# Side-chain swaps in a nanobody against a cupin domain protein

The target is an (S)-ureidoglycine aminohydrolase cupin domain-containing protein from Microbacteriaceae. Its site combines strands with neighbouring loops and offers nonpolar patches, acidic side chains and exposed backbone.

Target sequence: MTQHVAVTDVFERIADAGPLQAPLGTSTTGPTQTWLEEFTSDSEKGVHTGFWRCDPGVSEWDFAEIGEVIHVLRGRMTVTEQGGEPVALGPGDVASFPIGWKGTWEITETLEKFYVML

Starting binder, a 126-residue nanobody: QVQLQESGGGLVAAGGSLRLSCAASGNVSSIFLMGWYRQAPGKERELVASIFFYGIKHYADSVKGRFTISRDNAKNTVYLAMASLKPEDTAVYYCAASESQLALVRPSDVAIYDYWGQGTQVTVSS

Structure prediction before any mutation:
Amino acid sequence: MTQHVAVTDVFERIADAGPLQAPLGTSTTGPTQTWLEEFTSDSEKGVHTGFWRCDPGVSEWDFAEIGEVIHVLRGRMTVTEQGGEPVALGPGDVASFPIGWKGTWEITETLEKFYVML
Amino acid sequence: QVQLQESGGGLVAAGGSLRLSCAASGNVSSIFLMGWYRQAPGKERELVASIFFYGIKHYADSVKGRFTISRDNAKNTVYLAMASLKPEDTAVYYCAASESQLALVRPSDVAIYDYWGQGTQVTVSS
């Protein structure tokens, strides 16, 4: 059966997921509020998708064994891989954090994204 | 370095409800996933439910719709709300935790869990 959701409906109801916590994303600027709504979850294939909101702040991310692809729906962020140059992301942009990616996410305007973790 | 302490087990009539708690202490900032396994006499441990650090949840088919896993980040505590309990839910319930990101994709693989609680008995009478 086709699963579907309107993005605007998701972010009107999205549930409080508490502050961003280690170990995947570790806030360096103090508690940063997050919200989560899962969309699809297939543990046999190891693929999880959903919607995430996060307030402004700086955090360290370490994709040691899993990756993430994001589609930014609202907000602004800059991501900087260790040893690399900053990349600015805004609404409409897509970014990939493959296994081995380690770096910094700086959210400057409350971010809303669709994600795929694999 | 991480200790897990379960509570909330007990005896309950079929159709009833229980809520298990698992408090984590120690170096908890390295934990990607916490979850609940259960083991009935003469059977292997089986995954019941897990919650990944983002809040991503997984449930065994046998409990989906009846059990709810949740997390209180301020208390480093994971809860398992069990409703519509059946005699076949009778087991020792173990809290488990993993420092591996692979727990997201292999939550049923016992080998990836680094820490285990002592277990709490749940008995559902017919």

Numbering runs sequentially along each chain, without an antibody scheme. All structures and outcomes here are model predictions, so experiments might show something different. Each candidate is built on the running best, initially the starting binder, and compared with it.

## Phe32Val and Val105Arg

Are these swaps likely to reinforce the interaction with the target?

No, it is likely left as is, and the running best stays. In CDR1, the smaller Val32 keeps target Pro23 but loses Leu24. In CDR3, Arg105 still rests on target Gly46 and adds a hydrogen bond to the Leu118 backbone. The loss and gain may offset each other.

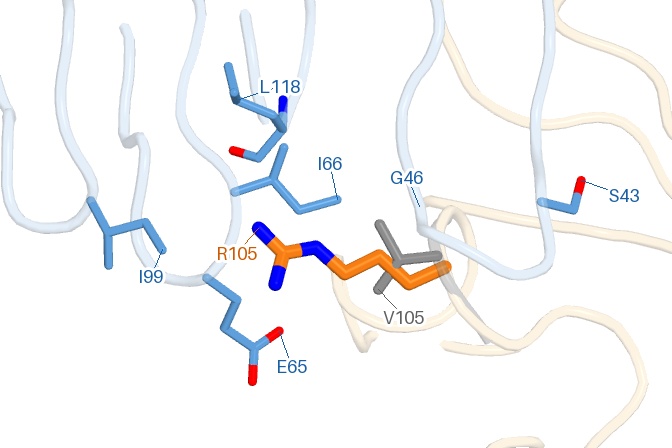
Val105Arg near target Gly46, Ile66 and Leu118, with the old side chain gray, the new one orange and target residues blue. Dashes in these pictures mark polar contacts in a single prediction; the discussion ignores those that don't recur across predictions.

## Ser29Tyr, Gln101Leu and Leu104Thr

Is binding lost with these swaps?

Yes, predicted binding declines, and no reliable pose emerges. In CDR3, Gln101 originally hydrogen-bonds to the backbone of target Asp62, Ala64, Glu65 and Ile66, which a leucine side chain cannot do. Leu104 lies against target His48 and Met117, while CDR1's Ser29 only grazes Ala22 and Pro23. Losing the glutamine amide is a plausible cause, though no swap is isolated.

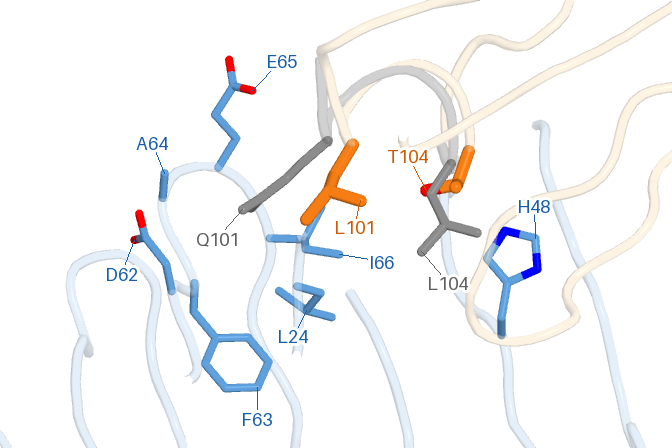
Gln101Leu and Leu104Thr, laid onto the earlier pose, near target His48 and Asp62 through Ile66.

## Tyr54Leu

Would this variant be preferred over the running best for engaging the target?

No, the running best is predicted to bind better. Tyr54 in CDR2 nestles against target Trp52, Trp61 and Met117 and hydrogen-bonds to Glu68 and Lys113. Leucine has neither ring nor hydroxyl, so it may fail to hold this arrangement, and the variant's placement is uncertain.

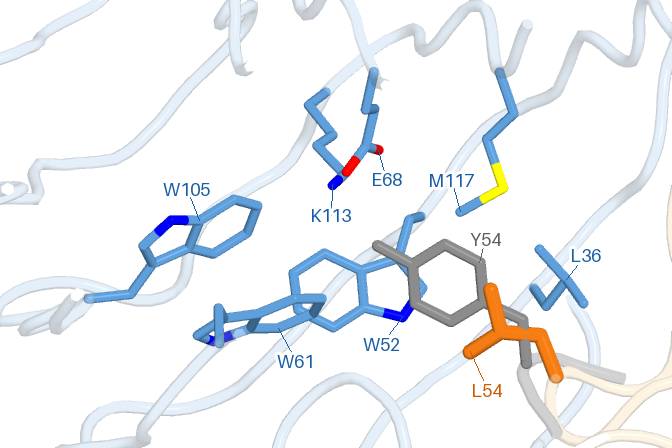
Tyr54Leu near target Trp52, Trp61, Glu68, Lys113 and Met117.

## Leu102His

Is my colleague right that this variant binds more poorly than the running best?

Yes, the prediction sides with your colleague. Leu102 in CDR3 leans on target Glu65. Histidine might seem a good partner for an acid, yet the complex has no dependable pose, suggesting that leucine's shape matters more.

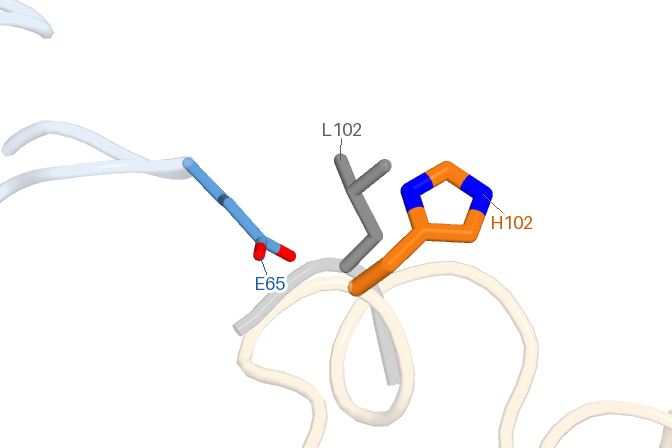
Leu102His beside target Glu65.

## Ile31Met, Tyr54His and Val105Leu

Do these swaps compromise recognition of the target?

No, predicted recognition is about the same, so they are not kept. The pose shifts, and His54 meets target Leu36 in place of tyrosine's partners. Leu105 reaches beyond target Gly46 to His48, Ile66, Met117 and Leu118, perhaps compensating. In CDR1, Met31 loses isoleucine's faint touch on target Pro23.

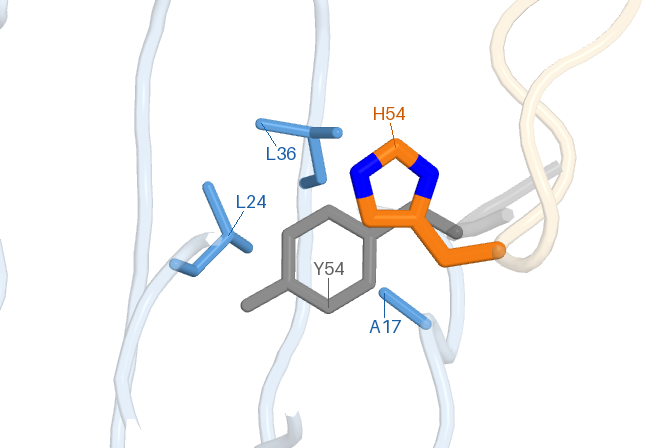
Tyr54His near target Ala17, Leu24 and Leu36, with the old binder laid onto the new pose.

## Phe53Leu, Tyr54Ser and Ser100Asp

Is the interaction likely to be reinforced by these swaps?

No, it is likely undermined, with no trustworthy pose. CDR2 loses both the Tyr54 ring and the Phe53 ring, which covers target Gln21, Pro23 and Leu24. In CDR3, Ser100 hydrogen-bonds to target Glu65, whereas aspartate could repel it. Any of these may contribute.

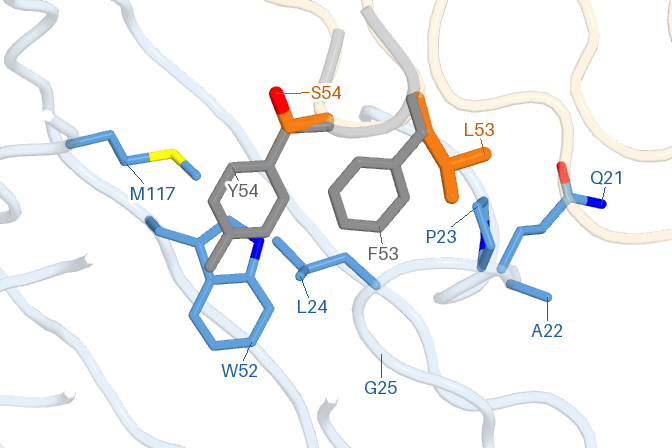
Tyr54Ser and Phe53Leu, laid onto the earlier pose, near target Gln21, Pro23, Leu24 and Trp52.

## Phe53Leu, Leu102Ser and Val105Gly

Is binding lost when these swaps are combined?

Yes, computed binding declines, and the binder's position is unresolved. Each swap trims a nonpolar side chain: Phe53 over the target's Pro23 loop, Leu102 against its Glu65 and Val105 against its Gly46. Reduced packing is a reasonable explanation, but the blame cannot be divided.

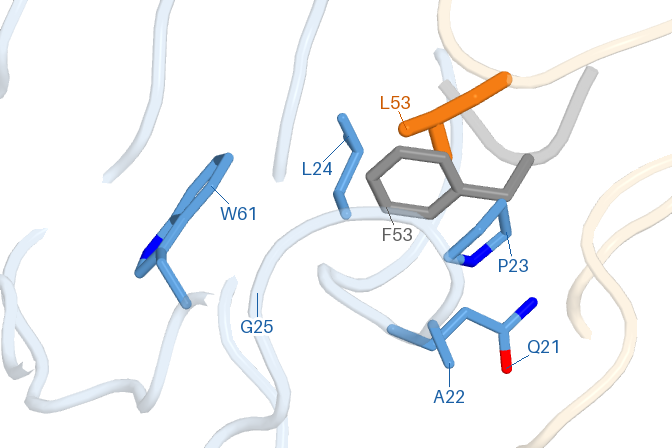
Phe53Leu near target Gln21, Pro23 and Leu24.

## Phe53Asp

Would this variant be preferred over the running best?

No, neither is predicted to bind better, and the running best stays. The binder takes a different pose, in which Asp53 hydrogen-bonds to target Ser43 and His48, away from phenylalanine's partners. The tie therefore says little about whether an acid suits the target's Pro23 loop.

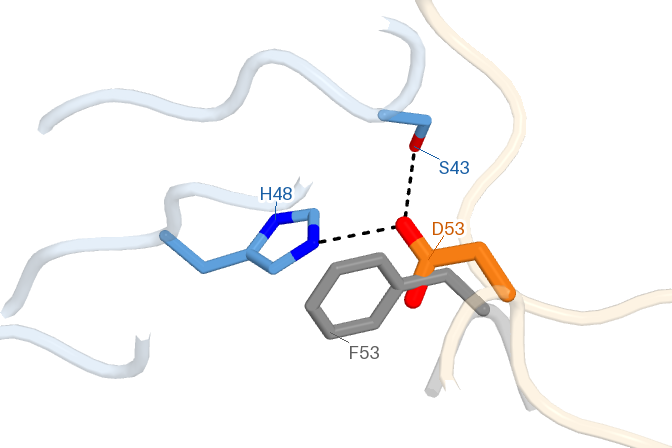
Phe53Asp near target Ser43 and His48, with the old binder laid onto the new pose.

## Ile31Val

My colleague thinks this variant binds more poorly than the running best. Do you agree?

No, modelled binding is comparable, and the swap is set aside. Valine, like isoleucine, only brushes target Pro23, so a missing methyl group probably matters little. Binder Phe52 also loses contact with target Ile66, without evident cost.

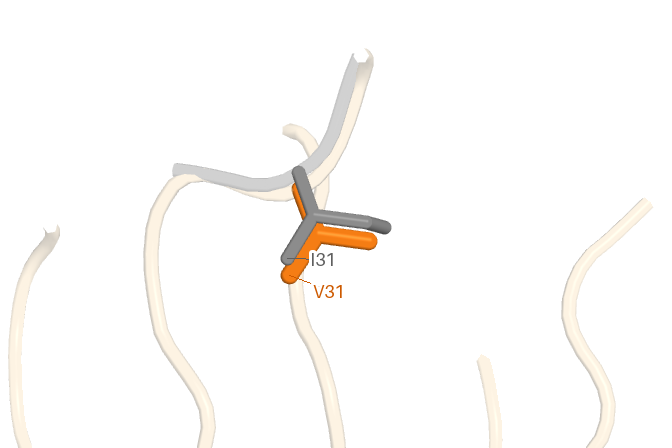
Ile31Val, with no target residue close enough to be drawn.

## Leu102Tyr

Does this swap compromise recognition of the target?

Yes, predicted recognition suffers. Tyrosine could in principle hydrogen-bond to target Glu65, where leucine rests, but no convincing pose forms. Together with the histidine result, this suggests that polar rings fit poorly here.

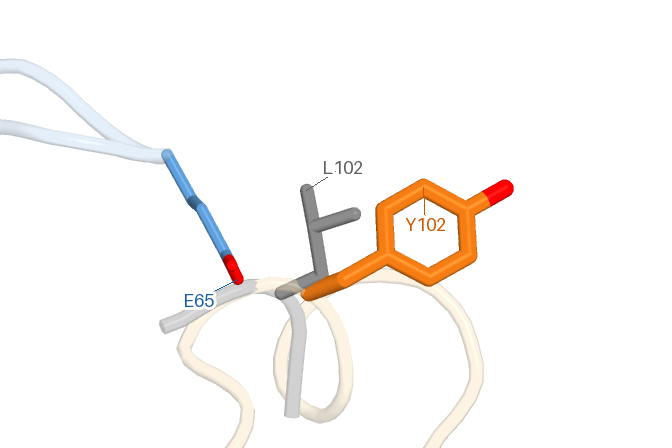
Leu102Tyr beside target Glu65.

## Ile31Phe and Gln101Ile

Are these swaps likely to reinforce the interaction?

No, they likely undermine it, leaving the pose in doubt. Phe31 adds bulk at the interface's edge, and Ile101 cannot make glutamine's side-chain hydrogen bonds to the target's backbone around Glu65. Both nonpolar replacements of Gln101 accompany a decline, which implicates the amide, although neither comes alone.

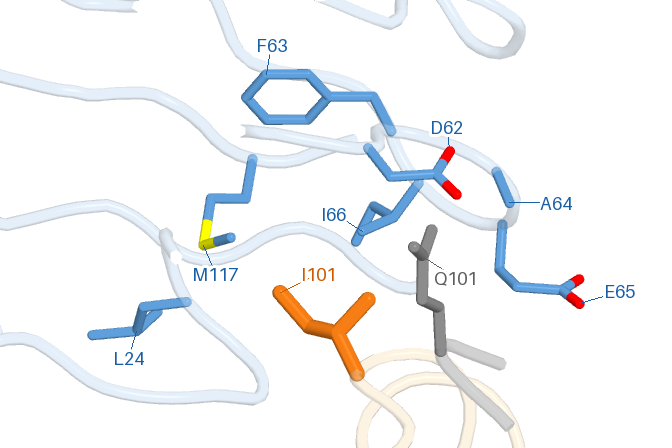
Gln101Ile near target Asp62 through Ile66.

## Tyr54Pro

Is binding lost with this swap?

No, predicted binding is gained, and this candidate becomes the running best. Pro54 gives up all of tyrosine's contacts and touches target Ala17 as the pose shifts. Binder Phe32 picks up target Ala22, Phe52 reaches Pro23 and Ile56 meets Leu36, while Phe32 and Phe53 leave Leu24.

The contacts alone do not explain the gain. Proline restricts the backbone and may shape CDR2 in a way that leucine does not.

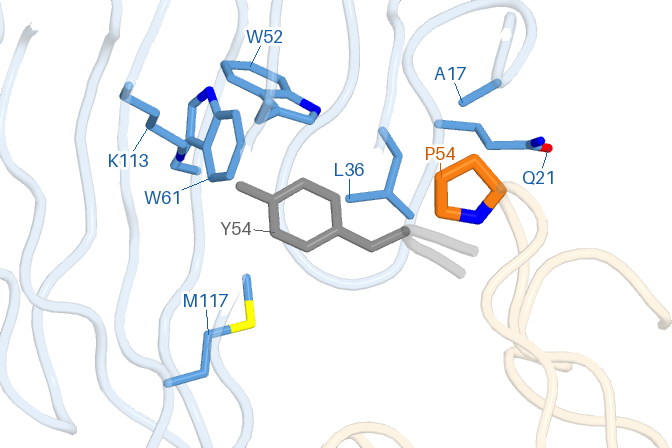
Tyr54Pro near target Ala17, Leu36, Trp52 and Trp61.

## Ile56Gly and Val105Phe

Would this variant be preferred over the running best for engaging the target?

No, the running best is predicted to bind far better, and the variant finds no credible pose. Ile56 in CDR2 lies across target Leu36, Glu38 and His48, and glycine removes that packing and may loosen the loop. Phe105 adds bulk where valine now touches target Gly46, Ile66 and Met117. This candidate cannot separate the two effects.

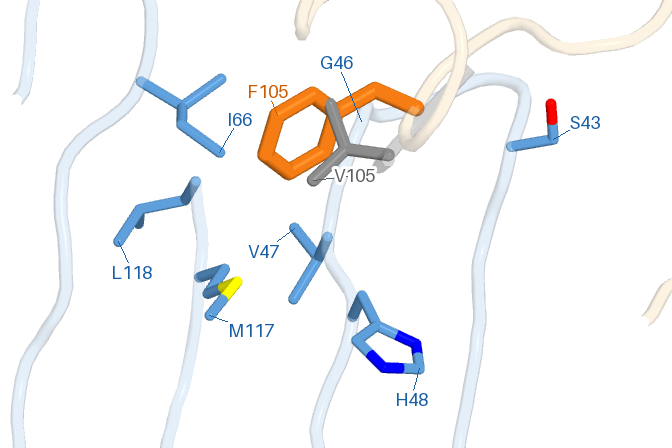
Val105Phe, laid onto the earlier pose, near target Gly46, Ile66 and Met117.

## Phe32Trp and Val105Phe

Is it true, as my colleague thinks, that this variant binds more poorly than the running best?

No, it is predicted to bind far more strongly and becomes the running best. Trp32 covers target Pro23 and Leu24, where phenylalanine touches Ala22 and Pro23. Phe105 keeps target Gly46 and Ile66 and trades Met117 for Val47 and Leu118. Binder Phe53 and Pro54 also meet target Leu24.

Larger rings plausibly fill both nonpolar patches better, though neither earns the credit alone. Since Phe105 is accommodated here, Ile56Gly is the likelier cause of the preceding decline.

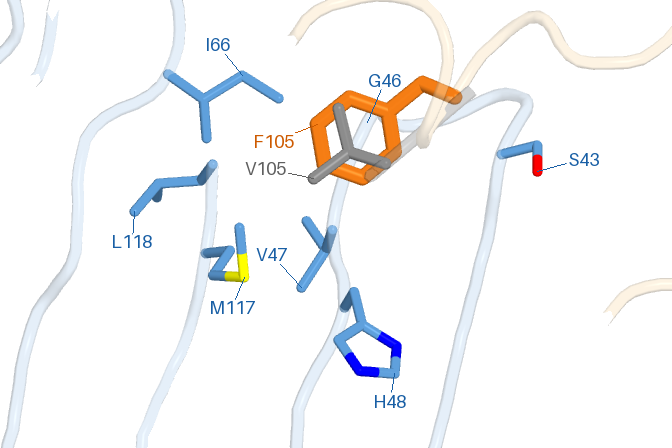
Val105Phe near target Gly46, Val47, Ile66 and Leu118.

## Lys57Ile and Phe105Glu

Do these swaps compromise recognition of the target?

Yes, predicted recognition is severely compromised. In CDR2, the Lys57 backbone hydrogen-bonds to target Glu38, which Ile57 hardly reaches. Glu105 keeps target Gly46 but loses Val47, Ile66 and Leu118. A charge probably suits that nonpolar patch poorly, though either swap could be responsible.

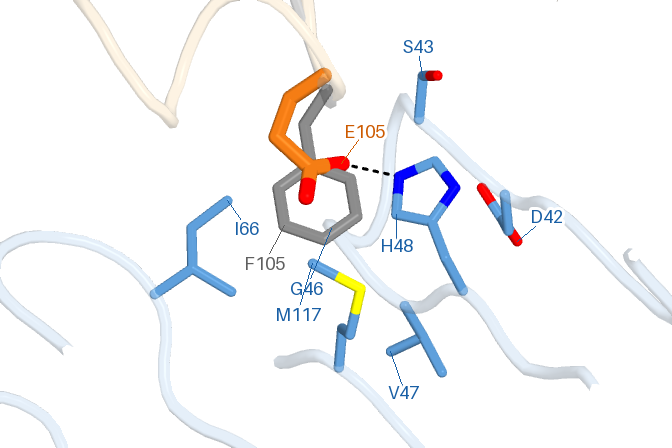
Phe105Glu near target Gly46, Val47 and Ile66.

## Met34Thr, Phe53Trp and His58Asp

Is the interaction likely to be reinforced by these swaps?

Yes, it is likely reinforced, and they all join the running best. In CDR2, Asp58 accepts a hydrogen bond from target Ser43, whereas His58 has by now no lasting contact. Trp53 keeps target Gln21 and Pro23 but releases Leu24. Position 34 in CDR1 makes no stable contact with either side chain.

The backbone of binder Leu104 also gains hydrogen bonds to target Ser43 and His48. Better anchoring there may explain the gain, but no swap is isolated.

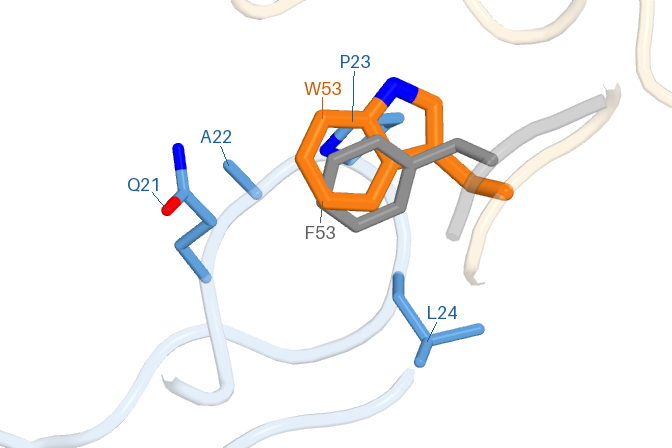
Phe53Trp near target Gln21, Pro23 and Leu24.

## Lys57Ser and Pro107Ile

Is binding lost with these swaps?

Yes, predicted binding declines sharply, and they are dropped. Ser57 keeps the backbone hydrogen bond to target Glu38 and adds a side-chain bond, while Ile107 in CDR3 rests on target Ser43 as proline does. These contacts do not explain the decline. Losing lysine's charge near an acid, or proline's rigidity, might.

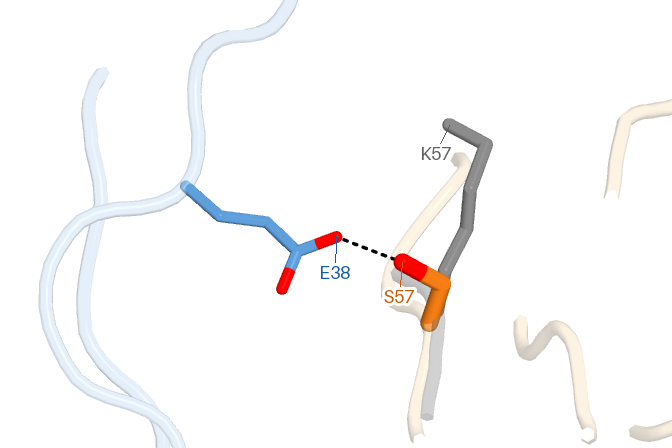
Lys57Ser beside target Glu38.

## The overall best design

The best design carries Phe32Trp, Met34Thr, Phe53Trp, Tyr54Pro, His58Asp and Val105Phe. It is predicted to bind far better than the starting binder, and its interface is modelled with confidence.

Final sequence: QVQLQESGGGLVAAGGSLRLSCAASGNVSSIWLTGWYRQAPGKERELVASIFWPGIKDYADSVKGRFTISRDNAKNTVYLAMASLKPEDTAVYYCAASESQLALFRPSDVAIYDYWGQGTQVTVSS

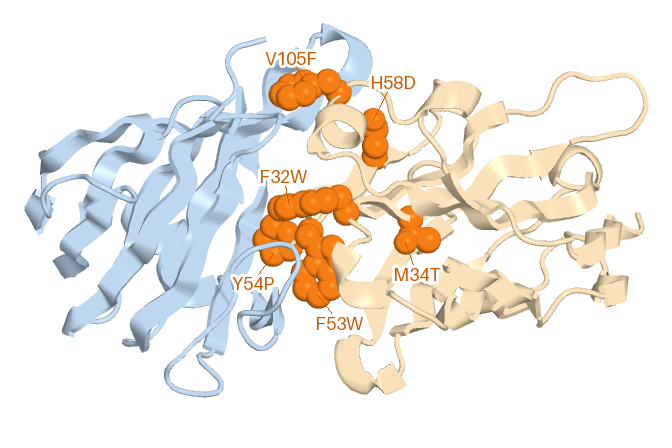
The whole final complex, with the target pale blue, the binder pale orange and side chains that differ from the start as orange spheres.

## What this target wants from a binder

The predictions favor large aromatic side chains on the nonpolar patches: binder Trp32 and Trp53 over the target's Pro23 loop, and Phe105 against its Gly46, His48, Ile66, Met117 and Leu118. These all arrive alongside other swaps, so their individual worth is uncertain. Proline at binder position 54, finally resting on target Leu24 and Leu36, is the only swap that improves predicted binding alone.

The favored polar anchors are binder Gln101 on the target's backbone around Glu65, Ser100 on Glu65, Asp58 on Ser43, and the backbones of Lys57 on Glu38 and Leu104 on Ser43 and His48. Binder Phe52, Ile56, Leu102, Leu104 and Pro107 supply the surrounding nonpolar packing.

The predictions argue most directly against leucine at binder position 54 and polar rings at 102. Combined swaps also caution against a nonpolar residue at 101, glycine at 56, glutamate at 105, and replacing Lys57 or Pro107, even when the visible contacts survive.